Biochemist: The target is CoA transferase subunit A from a Dehalococcoidia bacterium, possibly just one domain of it, and the binder is an 82-residue minibinder.

Target sequence: MLAGLQAGAVGVPFMPVRGFLGTDYLKVRPEFRVIENPYNPGEPVVVVPAIRPDVALIHGFRADAGGNVLTDPTQDAGLMARASRLTIVTVEEFQEAPLGRGPGFIPALYVGAVAVARGGARPGACPGYYGRDEAEIKAYVGLARTEAGFREYLTRYVLNGVPAQRP

Starting binder: SQTVTVEDPKTGELVTYPAKLSPDKTYLVISAENEEEFKILLAAKVTFFNEDDGTDYTILKRLPIIDAEKGLYGQVVFLRRN

The predicted pose of the binder on its target:
Amino acid sequence: MLAGLQAGAVGVPFMPVRGFLGTDYLKVRPEFRVIENPYNPGEPVVVVPAIRPDVALIHGFRADAGGNVLTDPTQDAGLMARASRLTIVTVEEFQEAPLGRGPGFIPALYVGAVAVARGGARPGACPGYYGRDEAEIKAYVGLARTEAGFREYLTRYVLNGVPAQRP
Amino acid sequence: SQTVTVEDPKTGELVTYPAKLSPDKTYLVISAENEEEFKILLAAKVTFFNEDDGTDYTILKRLPIIDAEKGLYGQVVFLRRN
């Protein structure tokens, strides 16, 4: 959900959104709440909670020697990287020369590791959630919480290519 | 060009890596020859002193960059001048 990620990226606990009032959508999304606008009494406002992923795994086109990456600007990769505690980027290609700024550029500040993995993603892949396997995501989060666990993650899943276990 | 020497936390041995300081001196790229030396670098504490100008630096962040197919094992280290 884009609004939840936007809230997470800027560091606020929730974000107001337009729409959804009086719709059945609110019944299926219990995390969406209706509050009174504190600056206009009597006005209802739908709010969505912040989303802060612990680990994001995204795929991009290139990385440079400074750790910056270039991704598809039509994806939510930049937003995901800013919202997440740790972002691991795979790229098709490494270049020593600096990347140009522009759409799809993600500064190294928001990147936790880069690995070159040729043929590693498809357009439309779910950002920050490879395989959508909750058990694998929990394993990544556990490993990424410490320096030692992060190094084990790199060894197991990036250097050695061990596939994630699936139920 | 620069070097970085770390202590292998498992053996106590000193290992030296080639490094390249960015032109604006805001980051350092450390290179390992192979996977085994890279694992030592990942495990070790890193400090950096620029012998060319006598400047000491604080390490702000470490960012691994890996291309195992081409044998690229690198780490970008972000710096603040002390």

What does the site look like?

Structural biologist: It centres on a target strand, Ala113 to Val116, which pairs with the binder's fourth strand. Around it lie Phe94, loops carrying Gly66, Ala108 and Arg118, and a helical surface including Arg151, Leu154 and Leu159. All structures here are predicted, and changes in binding are judged by a computed interface score, without laboratory measurement.

Biochemist: Take the binder mutant with arginine in place of Lys70.

Structural biologist: Computed binding goes down sharply. This loop lysine already sits near a like charge, the target's Arg118, and with arginine the binder has no reliable placement. Perhaps the bulkier cation is harder to accommodate there.

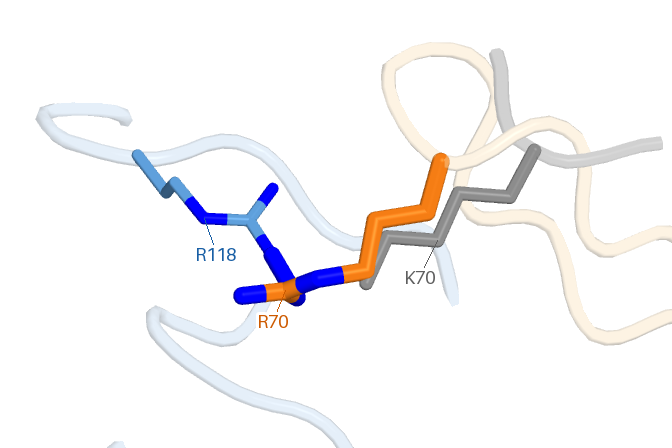
Arginine in place of Lys70 near Arg118, with the old side chain gray, the new one orange and target residues blue. The close-ups each come from a single predicted structure, whose polar contacts are dashed; a bond that most other predictions lack is treated as absent in the text.

Biochemist: What about aspartate in place of Pro64?

Structural biologist: It is far inferior by the score. Proline, in the fourth strand, rests against the target's Ala113 and Leu154 and makes a backbone hydrogen bond with Val114. The mutant's position is uncertain; a carboxylate probably suits this greasy patch poorly.

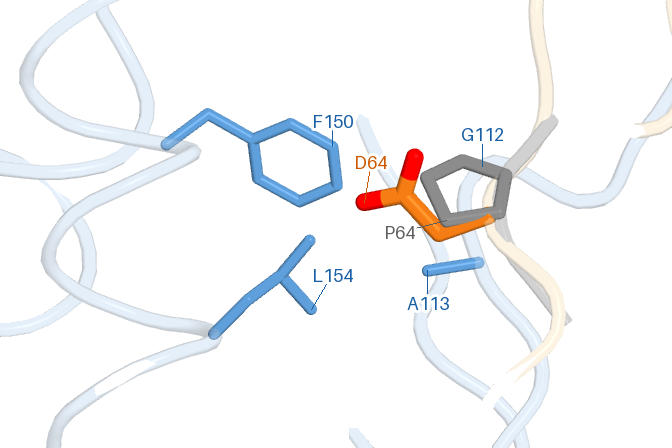
Aspartate in place of Pro64, overlaid on the parent pose, with target Gly112, Ala113, Phe150 and Leu154.

Biochemist: And isoleucine in place of Leu63?

Structural biologist: Computed binding hardly moves. On the same strand, leucine touches the target's Gly67, Ala108, Val111, Gly112 and Ala113. Isoleucine keeps only the alanines, which apparently suffices. Leucine stays.

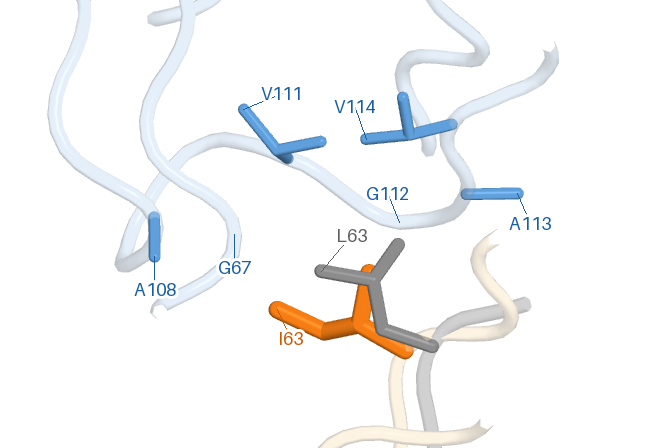
Isoleucine in place of Leu63, with target Gly67, Ala108 and Val111 to Val114.

Biochemist: How does tryptophan in place of Ile65 fare?

Structural biologist: Computed binding goes down steeply. Isoleucine nestles against the target's Phe94 and Val114, whereas the mutant finds no dependable binding mode. The indole may be too large to fit beside the paired strands.

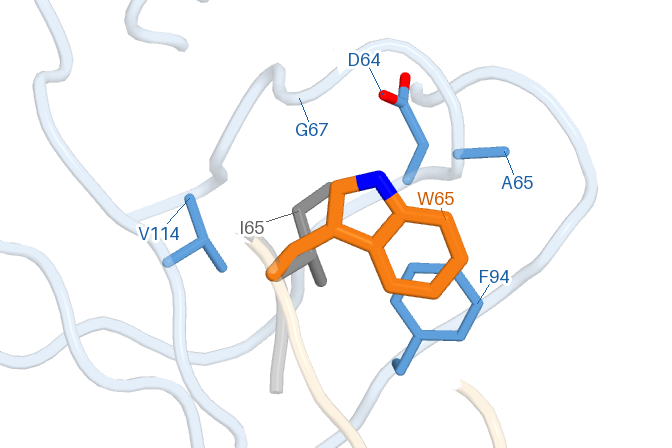
Tryptophan in place of Ile65, with target residues including Phe94 and Val114.

Biochemist: In the binder's first helix, asparagine in place of Ala43?

Structural biologist: That mutant is much inferior by the score, and cannot be placed with confidence. Alanine only grazes the target's Arg151, so contacts explain little. Asparagine favors helices less than alanine does, which could contribute.

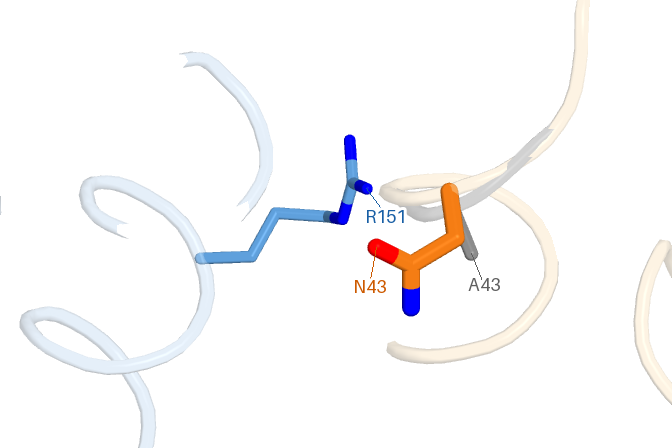
Asparagine in place of Ala43, overlaid on the parent pose, with target Arg151.

Biochemist: What does glutamate in place of Arg62 do?

Structural biologist: Computed binding goes up, and this becomes the parent sequence. Either side chain merely brushes the target's Gly112 from the fourth strand. Elsewhere, binder Leu42 loses its backbone hydrogen bond to Arg151, and Pro64 its contact with Leu154. These contacts don't explain the gain, though negative charge might suit the neighbourhood of Arg151.

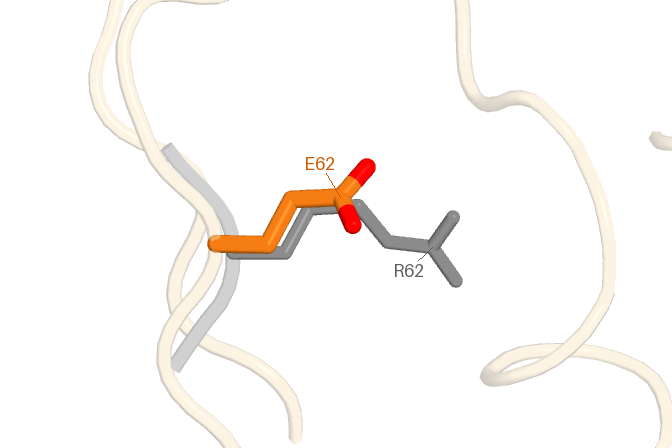
Glutamate in place of Arg62, with no target residue close enough to draw.

Biochemist: On the fifth strand, histidine in place of Phe78?

Structural biologist: It is superior by the score, so it joins Glu62 in the parent sequence. Phenylalanine leans on the target's Ala108; histidine instead hydrogen-bonds to the backbone of Gly66. A polar ring plausibly suits that exposed backbone. Binder Tyr27 also gains contact with Ala65, while Leu42 recovers its bond to Arg151 and reaches Leu154.

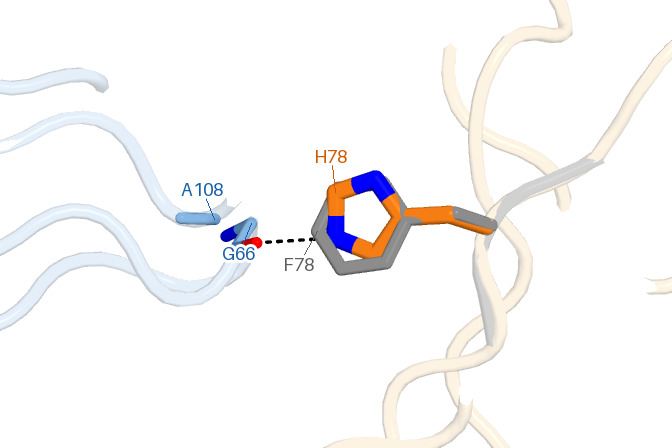
Histidine in place of Phe78, with the old binder overlaid on the new pose, beside target Gly66 and Ala108.

Biochemist: How about phenylalanine in place of Asp67?

Structural biologist: Computed binding goes down a long way. Aspartate, on the fourth strand, touches the target's Val116 and forms a salt bridge with Arg118. Phenylalanine contacts Val116 and Phe94 but cannot pair with the charge. The binder shifts, losing the Lys61 hydrogen bond to Ala108 and the Leu42 contact with Leu154. The added nonpolar contact seems poor compensation.

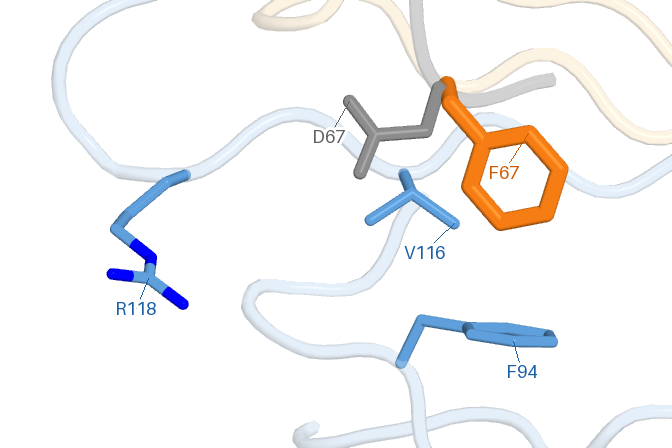
Phenylalanine in place of Asp67, with target Phe94, Val116 and Arg118.

Biochemist: Next door, arginine in place of Ile66?

Structural biologist: By the score it is greatly inferior, with no well-defined complex. Ile66 pairs its backbone with the target's Val114 and Val116 and sets its side chain against Leu154 and Leu159. Burying a charge among those leucines is probably costly.

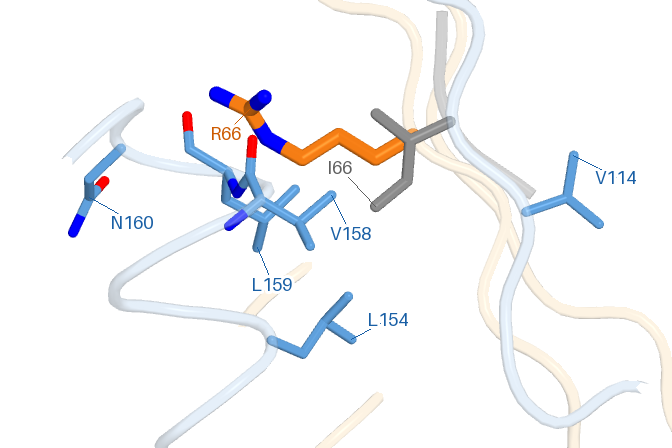
Arginine in place of Ile66, overlaid on the parent pose, with target residues including Val114, Leu154 and Leu159.

Biochemist: And aspartate in place of Glu37?

Structural biologist: Computed binding is essentially unchanged. Neither acid at this first-helix position makes lasting contact with the target. Binder Leu42 slips off Leu154 at no evident cost, and the parent sequence stands.

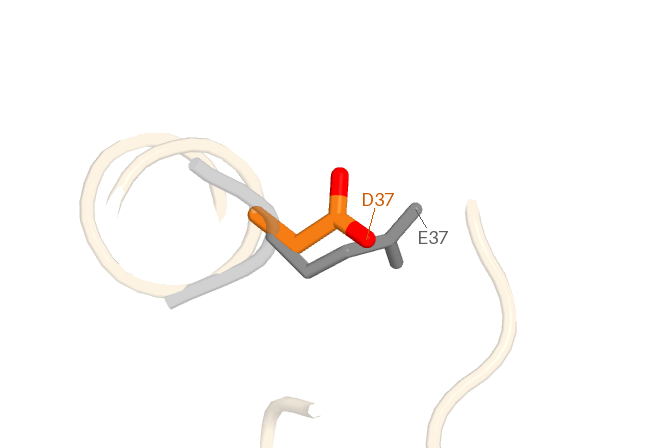
Aspartate in place of Glu37, with no target residue within drawing range.

Biochemist: What comes of alanine in place of Ser22?

Structural biologist: The mutant is level with the parent sequence and is not kept. Neither residue in this loop engages the target, though Leu42 again loses touch with Leu154.

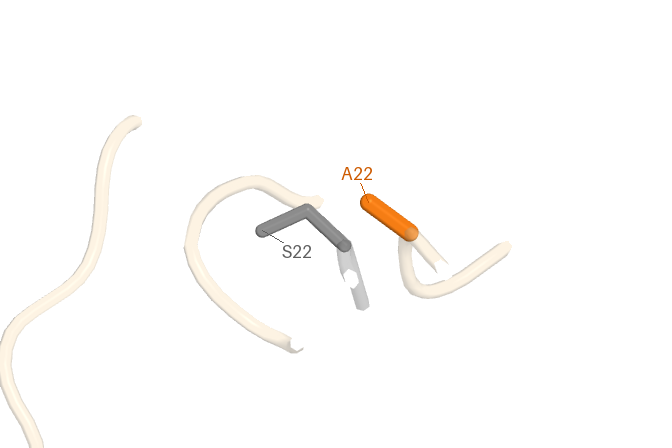
Alanine in place of Ser22, with no target residue near enough to show.

Biochemist: Then asparagine in place of Gly74?

Structural biologist: Computed binding goes up, and Asn74 enters the parent sequence. This fifth-strand position has no consistent target contact before or after, and Leu42 leaves Leu154 here too, so the interface offers no explanation. Replacing a flexible glycine might steady the binder's sheet.

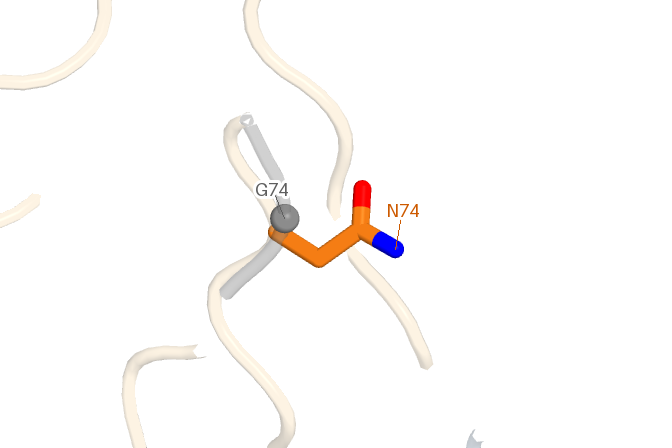
Asparagine in place of Gly74, with no target residue close enough to appear.

Biochemist: On that strand, phenylalanine in place of Leu72?

Structural biologist: The score is about the same. Both side chains lie against the target's Phe94, suggesting that either hydrophobic shape serves. Leucine is retained.

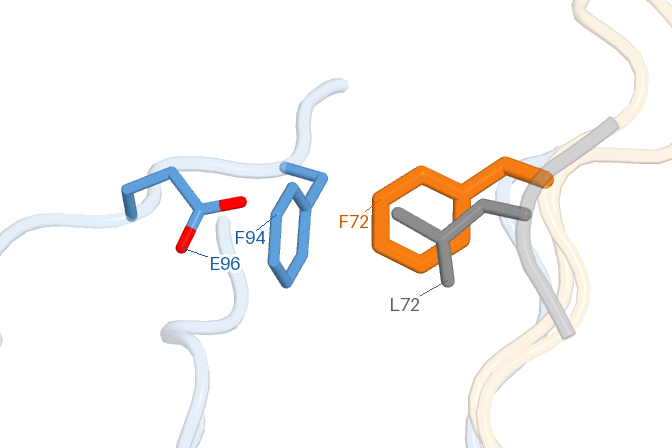
Phenylalanine in place of Leu72, with target Phe94 and Glu96.

Biochemist: What happens with arginine in place of Lys61?

Structural biologist: Computed binding holds steady. From the fourth strand, lysine hydrogen-bonds to the target's backbone at Ala108, Leu109 and Val111. Arginine keeps the bonds to Ala108 and Val111 and rests against Leu109. Either cation seems to satisfy this loop's carbonyls, and lysine remains.

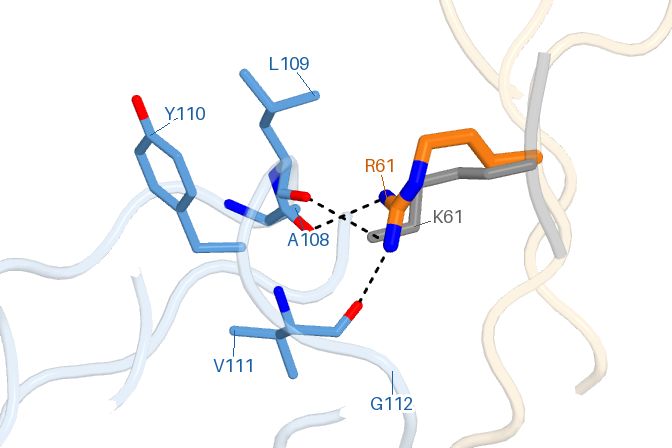
Arginine in place of Lys61, with target Ala108 to Gly112.

Biochemist: And aspartate in place of Lys70?

Structural biologist: It is neither superior nor inferior by the score, and is not adopted. A like-charge approach to the target's Arg118 becomes a salt bridge, but binder Asp67 and Glu69 already pair with that arginine, so another acid may add little. Still, aspartate is tolerated where arginine, in the starting design, is not.

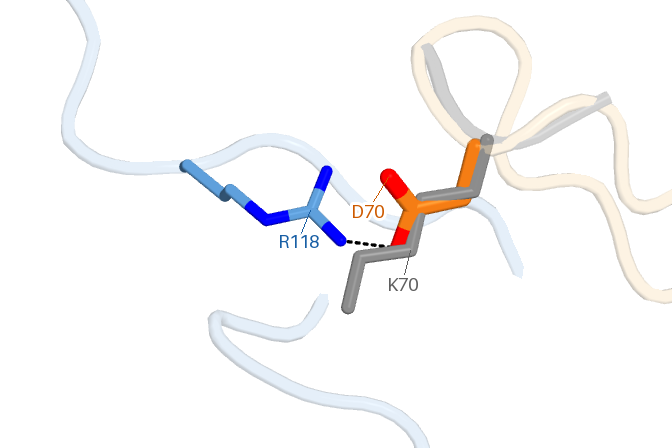
Aspartate in place of Lys70, with target Arg118.

Biochemist: In the first helix, threonine in place of Lys39?

Structural biologist: There is no appreciable change in computed binding. Lysine just skims the target's Thr155, and threonine gives up that apparently dispensable contact. The parent sequence is unchanged.

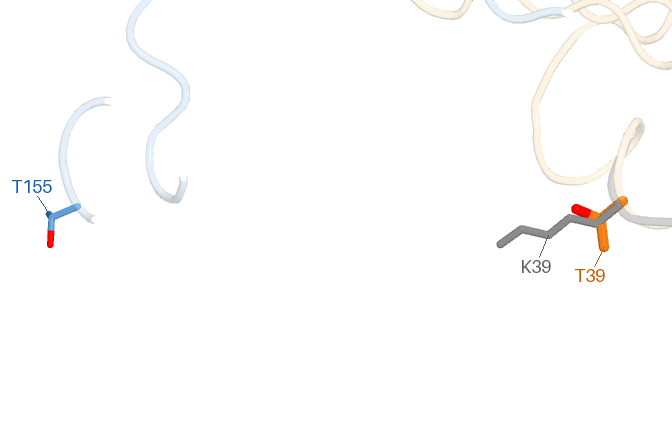
Threonine in place of Lys39, with target Thr155.

Biochemist: What about tyrosine in place of Pro64?

Structural biologist: It scores about even, so proline stays. Tyrosine keeps the backbone bond with the target's Val114, adds one with Gly112, lies against Phe150 and Leu154, and hydrogen-bonds to Arg151. Binder Leu42 regains Leu154, and Lys61 settles against Ala108 and Leu109. However, Lys61 loses its hydrogen bond to Ala108, and neither position 63 nor 64 still packs against Ala113. These changes may cancel. Unlike aspartate, both tolerated residues offer a nonpolar ring.

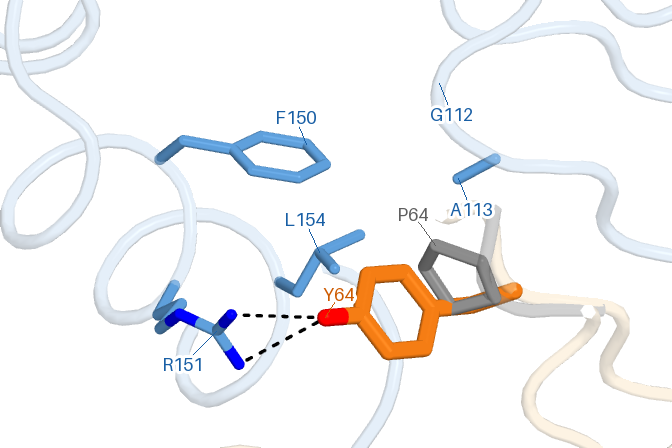
Tyrosine in place of Pro64, with target Gly112, Ala113, Phe150, Arg151 and Leu154.

Biochemist: Which design comes out best overall?

Structural biologist: The one carrying Glu62, His78 and Asn74. It is far superior to the start by the score, with a confidently predicted interface. In this complex Glu62 forms a salt bridge with the target's Arg151, although it also lies near the like-charged Glu147.

Final binder: SQTVTVEDPKTGELVTYPAKLSPDKTYLVISAENEEEFKILLAAKVTFFNEDDGTDYTILKELPIIDAEKGLYNQVVHLRRN

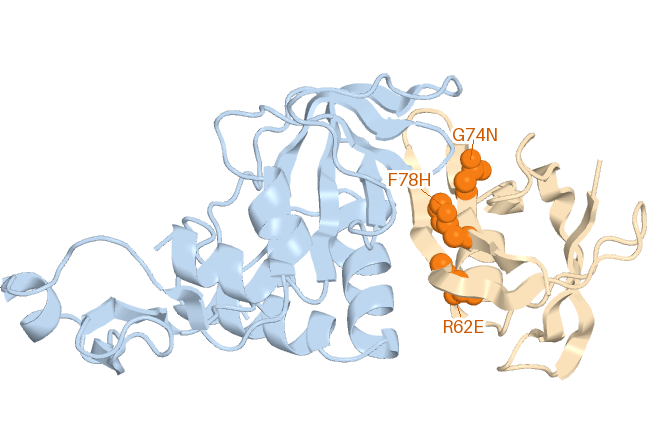
The whole final complex, target pale blue and binder pale orange, with side chains that differ from the start as orange spheres.

Biochemist: So what does this target want from a binder?

Structural biologist: The predictions favor a strand whose backbone, at binder positions 64 and 66, pairs with the target's Val114 and Val116. Along it, they favor lysine or arginine at 61 for the target's loop backbone, glutamate at 62 near Arg151, leucine or isoleucine at 63, proline or tyrosine at 64, isoleucine at 65 and 66 for the hydrophobic surface, and aspartate at 67 for Arg118. On the neighbouring strand, they favor a hydrophobe at 72 against Phe94, asparagine over glycine at 74, and histidine at 78 for the backbone of Gly66.

They argue against aspartate at 64 or arginine at 66 on the nonpolar patch, tryptophan's bulk at 65, trading the salt bridge at 67 for an aromatic ring, arginine at 70, and asparagine at 43. Extra contacts alone do not guarantee better computed binding.